# Fitting a minibinder to cystatin-B

The binder covers a patch of β-sheet and neighbouring loops on cystatin-B, a cysteine protease inhibitor from Pseudocrenilabrinae cichlids. This surface mixes aromatic and aliphatic side chains with polar and charged groups.

Target sequence: MADVICGGWSETKTADEQIQKICDNVKNQVEKETHENYVEFHAVEYRSQVVAGANYLIKVHVGGTSYLHLMVWQRLPCDGGQDALTGVQQHHHKDDPLVPF

Starting binder, 94 residues: SEERRIERRLRRLARRIARALKKAYRGKSQEERGEIKMDVLAAAGLGEEAMREKAEEYGVELSEETIREAAELLKEHEEFQPFFQKAVKAEVAQ

Co-folded model of the target and the binder:
């Protein structure tokens, strides 16, 4: 049976190359908002929301025990697939759950 | 400019939506609140019927005027979806 997306959001999944590219596309926006420069910026987990385009909630490792949670809106692929940062939470830990914000 | 007019309309809508979300948040966990907010905001970008359906699903009391105007603006100006989401998030935080 296909996976059920409760409330429109997927279960937590392991990040892949596609998700890392999304993070890279918004990295400058994140750095501007957090006033930090990240040497490590590695996507580890994510949840997605099925809409026209997609909303992504991504856990990003930024070194040591420090993680970010990012909210990103991605336009439909036919519209160029642009990515826009819509939220950032700093100071998360590895096992903190991904909660939409 | 036209962009500033769109932004002003979306901010007004964001205030109305945030008030309705805050009422719907009563008794909800932080996870439930985030899901309610993001489902309603995403649905606004999909259209009036989708937005109405999600608002009804979560008991978010939105006027037909608010639903129609938000859906129309976001359909005509899809690039403003992130602005709209940020505006609602800011109003909810107040």
């Amino acid at each position: 049976m296909a996976d059920v997306i409760c409330g429109g959001w997927s279960e937590t999944k392991t990040a892949d190359e596609q998700i890392q590219k999304i993070c890279d596309n918004v990295k400058n926006q994140v750095e501007k908002e957090t006033h930090e420069n990240y040497v490590e910026f590695h996507a580890v987990e994510y949840r997605s929301q099925v809409v026209a385009g997609a909303n992504y909630l991504i856990k990003v490792h930024v070194g040591g025990t420090s993680y970010l949670h990012l909210m990103v809106w991605q336009r439909l692929p036919c519209d160029g697939g642009q990515d826009a940062l819509t939220g950032v939470q700093q100071h998360h830990h590895k096992d903190d759950p991904l909660v939409p914000f | 400019s036209e962009e500033r007019r769109i932004e002003r309309r979306l901010r007004r809508l964001a205030r109305r939506i945030a008030r309705a979300l805050k009422k719907a948040y009563r008794g909800k966990s932080q996870e439930e609140r985030g899901e309610i907010k993001m489902d309603v905001l995403a649905a606004a970008g999909l259209g009036e019927e989708a937005m109405r359906e999600k608002a009804e699903e979560y008991g978010v009391e939105l006027s037909e005027e608010t639903i129609r105007e938000a859906a129309e603006l976001l359909k005509e100006h899809e690039e403003f979806q992130p602005f709209f989401q940020k505006a609602v998030k800011a109003e909810v935080a107040q």

The binder meets the target through its helices 2 and 5. Each round makes one swap in the reference, the best design so far. However plausible, all structures and binding effects here are computed, not measured.

## Round 1: G34L

Binder G34, in helix 2, only grazes target P100. Does G34L strengthen predicted binding?

Result: No, predicted binding gets far weaker.

The variant has no reliable placement on the target. Glycine may allow a close approach that leucine obstructs.

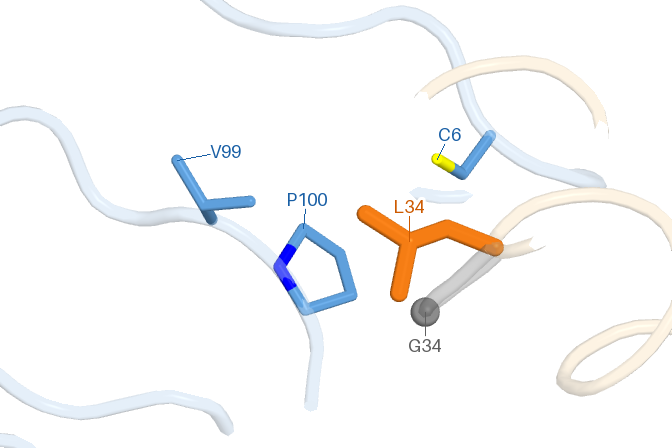
G34L near target C6, V99 and P100, with the old side chain gray, the new one orange and target residues blue. The close-ups each come from a single predicted structure, whose polar contacts are dashed; the text follows the consensus of the predictions, so the two can differ.

## Round 2: M38S

Binder M38, in helix 2, rests against target W9 and M71. Does computed binding rise after M38S?

Result: No, computed binding falls.

Serine's contacts are uncertain, but it is probably too short and polar to cover this hydrophobic patch.

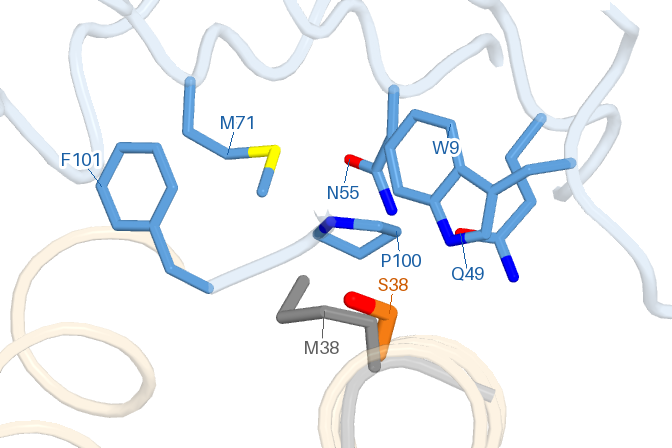
M38S with target W9, M71 and P100.

## Round 3: L46Y

Further along helix 2, binder L46 lies against target V51 and A52. Does L46Y tighten or loosen the modelled complex?

Result: It greatly loosens the modelled complex.

No dependable arrangement emerges. This target loop may accommodate leucine more easily than a long, rigid ring tipped with a hydroxyl.

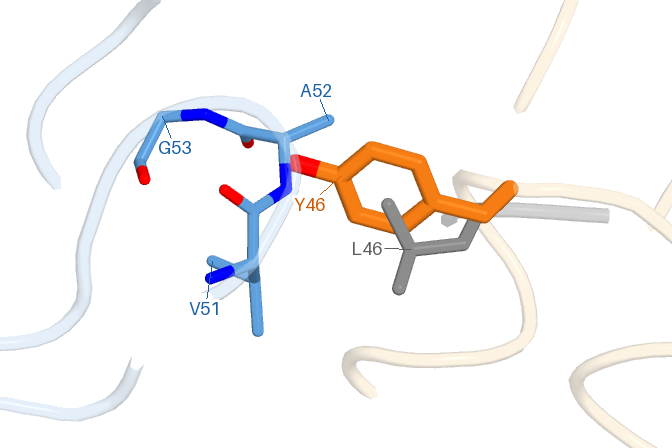
L46Y laid onto the reference's pose, beside target V51, A52 and G53.

## Round 4: K86E

Binder K86, in helix 5, hydrogen-bonds to the backbone of target L85 and leans on target T86. What is K86E likely to do to binding?

Result: It is predicted to diminish binding sharply.

The binding geometry is unresolved. Glutamate reverses the charge and cannot donate lysine's hydrogen bond, and either could matter.

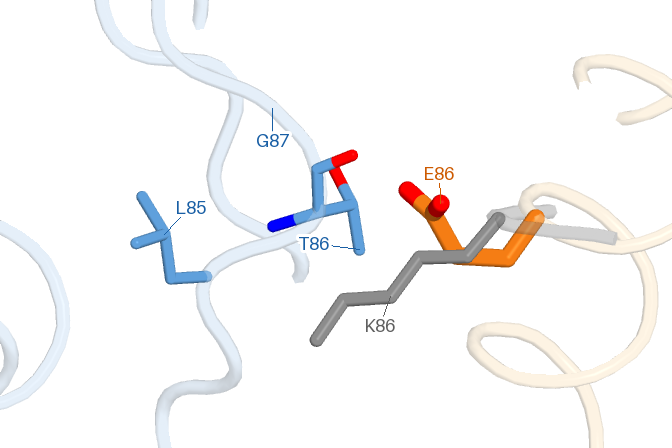
K86E with target L85, T86 and G87.

## Round 5: K86N

K86N replaces the same lysine, which reaches target L85 and T86, with a neutral amide. Is this variant expected to bind less well than the reference?

Result: Yes, it is expected to bind much less well.

The new contacts cannot be trusted. Asparagine can donate hydrogen bonds, so the position probably also needs length, positive charge or both.

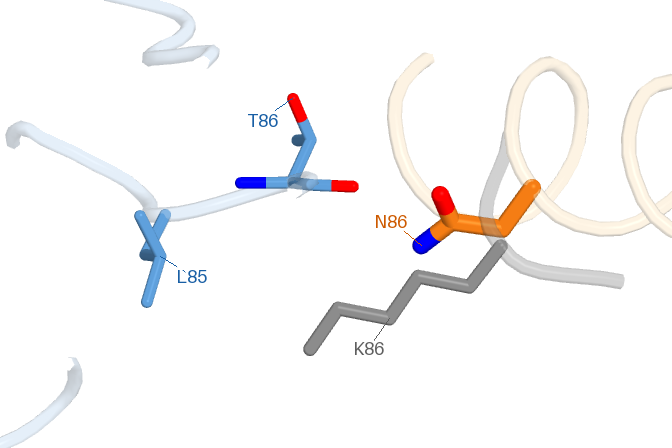
K86N beside target L85 and T86.

## Round 6: Q85Y

Binder Q85, in helix 5, lightly brushes target N55, W73 and T86. Does Q85Y strengthen predicted binding?

Result: Yes, predicted binding strengthens, and Q85Y joins the reference.

Tyrosine presses against those residues and hydrogen-bonds to target N55. Its ring appears to fill space that glutamine leaves open. Elsewhere, binder M38 gains contact with target P100, while binder L46 loses target A52.

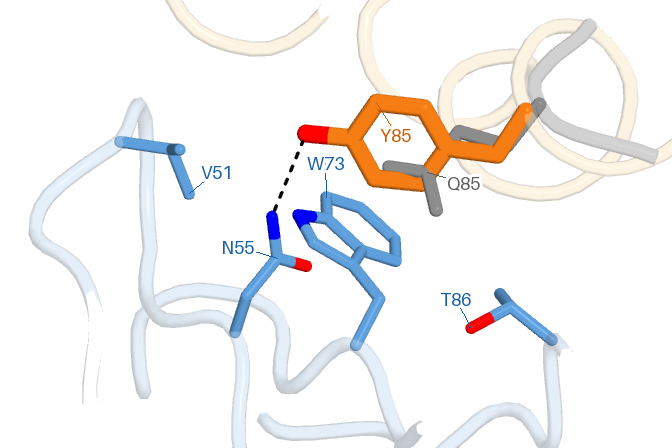
Q85Y among target V51, N55, W73 and T86.

## Round 7: Q81F

Binder Q81, in helix 5, sits against target W73. Does computed binding rise after Q81F?

Result: No, computed binding drops.

Phenylalanine still meets target W73, but other contacts shift. Among the losses are binder Y85's hydrogen bond to target N55 and binder K37's contact with target F101. Such losses may outweigh the gains, which include a salt bridge from binder E78 to target R75.

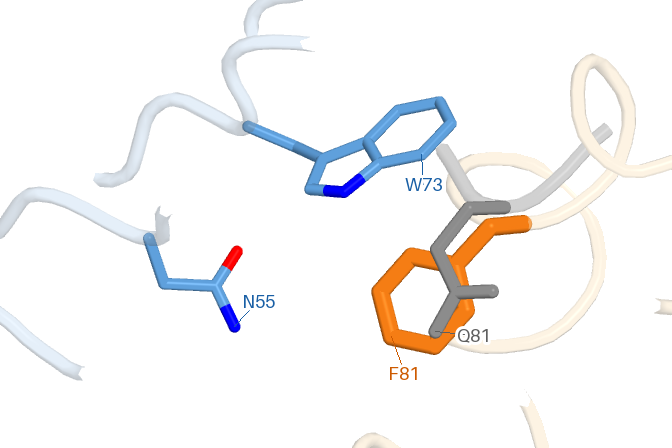
Q81F with target N55 and W73.

## Round 8: K37F

Binder K37, in helix 2, lies along target F101. Does K37F tighten or loosen the modelled complex?

Result: The modelled complex loosens.

Phenylalanine keeps that contact, while binder Y85 no longer packs against target W73. The stiffer ring may disturb the fit without finding a new partner.

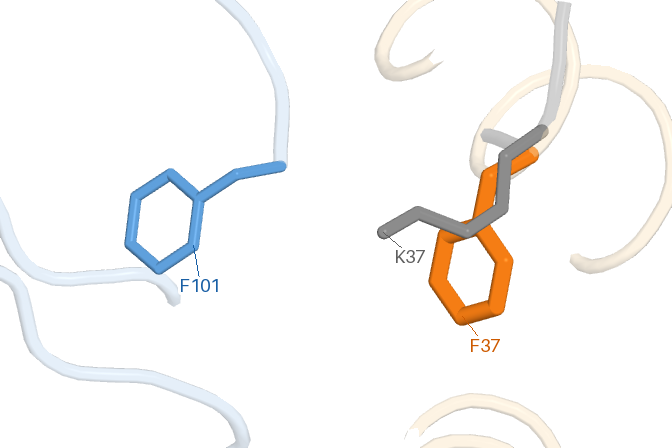
K37F beside target F101.

## Round 9: D39Y

Binder D39, in helix 2, touches target G7 and hydrogen-bonds to target Q49. What is D39Y likely to do to binding?

Result: A large loss of binding is predicted.

No convincing bound position appears. Tyrosine may be too bulky beside the target's N-terminal loop, and it also removes a negative charge.

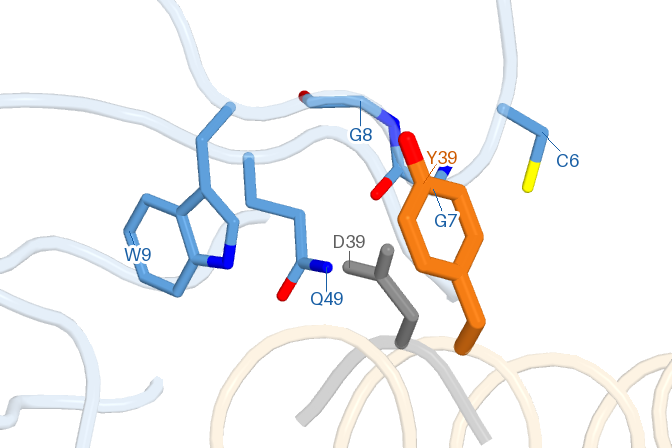
D39Y with target G7, W9 and Q49.

## Round 10: G34N

G34N puts a polar side chain where binder G34 skims target P100. Is this variant predicted to bind less well than the reference?

Result: Yes, it is predicted to bind far less well.

The variant's placement is uncertain. Since polar asparagine and nonpolar leucine both fare badly, lack of room is the likeliest explanation.

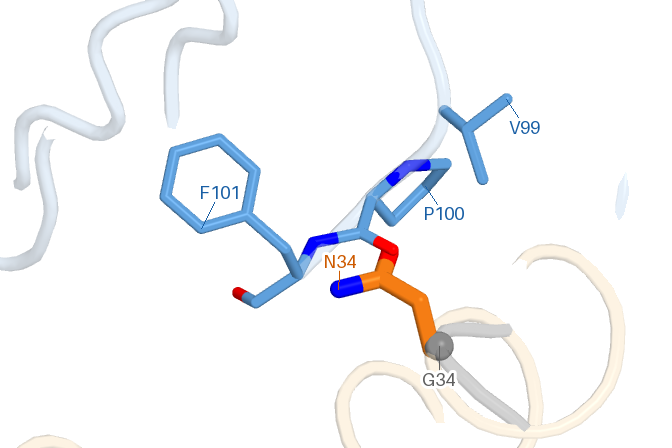
G34N overlaid on the reference's pose, near target V99, P100 and F101.

## Round 11: D39H

D39H places an imidazole ring where binder D39 meets target G7 and Q49. Does it strengthen predicted binding?

Result: No, predicted binding becomes much weaker.

Its contacts cannot be assigned reliably. Histidine can form hydrogen bonds, but probably cannot stand in for a compact carboxylate.

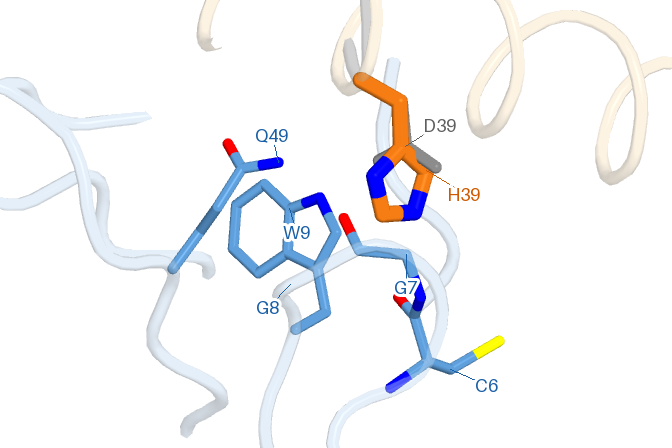
D39H superimposed on the reference's pose, with target G7, G8 and Q49.

## Round 12: D39N

D39N turns the aspartate facing target G7 and Q49 into an amide of similar size. Does computed binding rise?

Result: No, computed binding falls steeply.

Again the complex is poorly defined. Bulk alone cannot explain the swaps here, which suggests that aspartate's charge or its hydrogen-bond-accepting oxygens matter.

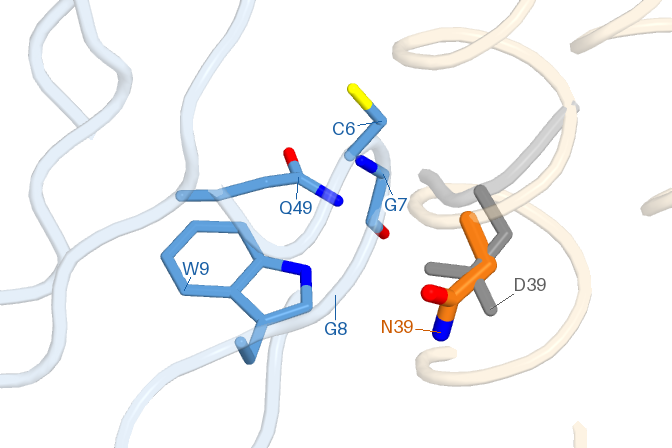
D39N near target G7, W9 and Q49.

## Round 13: K89R

Binder K89, in helix 5, hydrogen-bonds to the backbones of target T86 and F101 and rests on the latter residue. Does K89R tighten or loosen the modelled complex?

Result: Neither; modelled binding is about the same, so the reference keeps lysine.

Arginine preserves these contacts, suggesting that either long, positive donor serves. Additions elsewhere, including binder E78's salt bridge to target R75, bring no clear benefit.

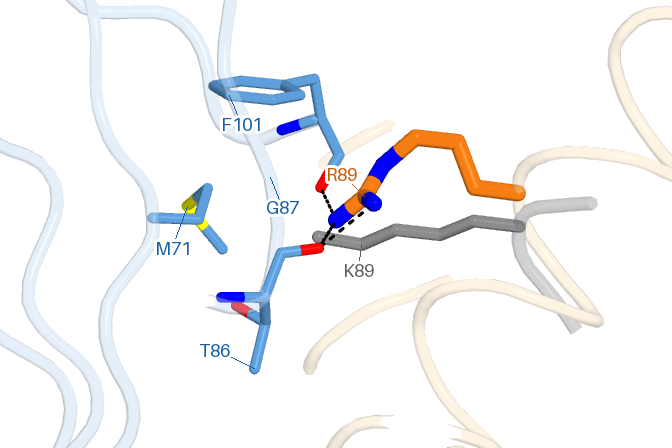
K89R with target M71, T86, G87 and F101.

## Round 14: E35F

In the reference, binder E35 of helix 2 contacts target P100. What is E35F likely to do to binding?

Result: It is predicted to enhance binding, and the reference becomes E35F+Q85Y.

Phenylalanine keeps target P100 and also reaches target C6 and W9. An aromatic ring plausibly covers this nonpolar surface better than a carboxylate, which prefers water.

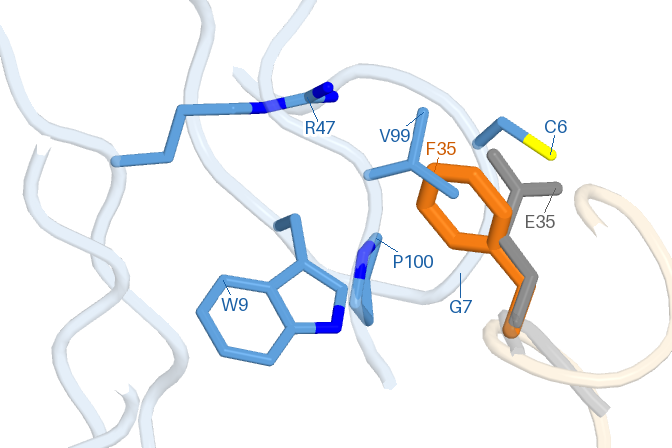
E35F among target C6, W9, R47 and P100.

## Round 15: Y85Q

Binder Y85 nestles against target N55, W73 and T86, hydrogen-bonding to the asparagine. With glutamine restored by Y85Q, is the variant expected to bind less well than the reference?

Result: Yes, it is expected to bind less well, so tyrosine stays.

Glutamine retains the hydrogen bond to target N55 but loses the packing. This points to the ring as the source of tyrosine's advantage.

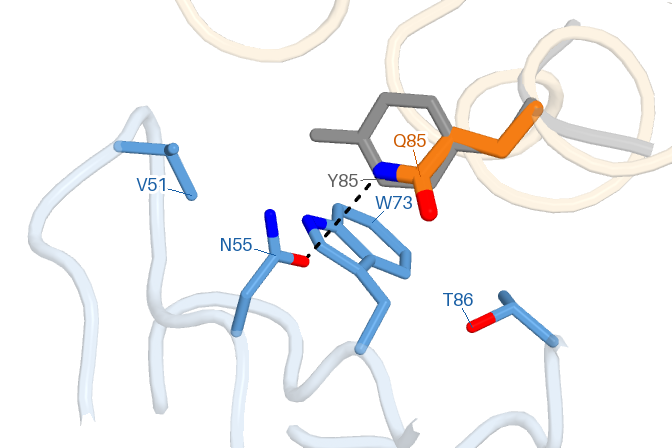
Y85Q with target N55, W73 and T86.

## Round 16: K86R

In the current reference, binder K86 hydrogen-bonds to the backbone of target L85. Does K86R strengthen predicted binding?

Result: Yes, predicted binding strengthens, and the swap is kept.

Arginine holds that bond, leans on target T86 and forms a salt bridge with target E33. Alongside the glutamate and asparagine results, this suggests that the site rewards reach and positive charge.

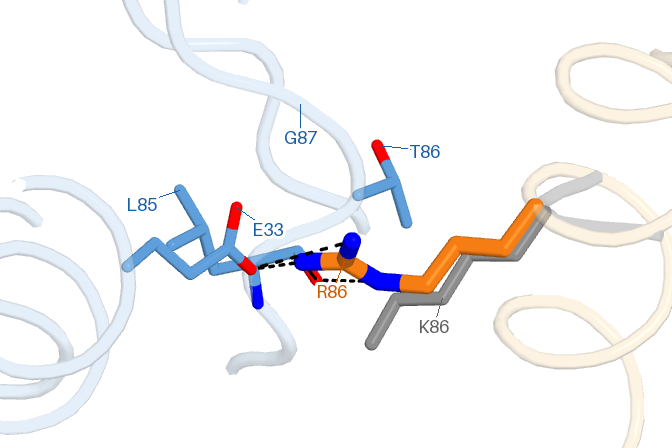
K86R beside target E33, L85 and T86.

## The best design

The best design is E35F+Q85Y+K86R. It is predicted to bind far better than the starting binder, and its interface is modelled with confidence.

Final sequence: SEERRIERRLRRLARRIARALKKAYRGKSQEERGFIKMDVLAAAGLGEEAMREKAEEYGVELSEETIREAAELLKEHEEFQPFFYRAVKAEVAQ

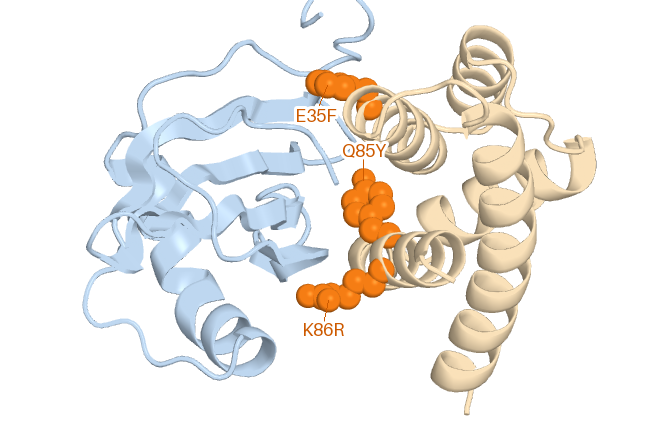
The whole final complex, with the target pale blue, the binder pale orange and the side chains changed by E35F+Q85Y+K86R as orange spheres.

## What cystatin-B wants from a binder

On helix 2, the predictions favor nonpolar cover: binder F35 and M38 over target W9 and P100, and binder L46 against target V51. They also favor glycine at binder position 34 and aspartate at 39, where it hydrogen-bonds to target Q49.

On helix 5, they favor tyrosine at position 85, spanning target N55, W73 and T86, and long, positive side chains that reach the target's backbone. Arginine is preferred at binder position 86, near target E33, while lysine or arginine suits 89.

The predictions argue against enlarging binder G34, shrinking M38 to serine, replacing D39 even with asparagine, or putting a shorter neutral or acidic residue at 86. Aromatic rings need careful placement: they improve predicted binding at binder positions 35 and 85, but weaken it at 37, 39, 46 and 81.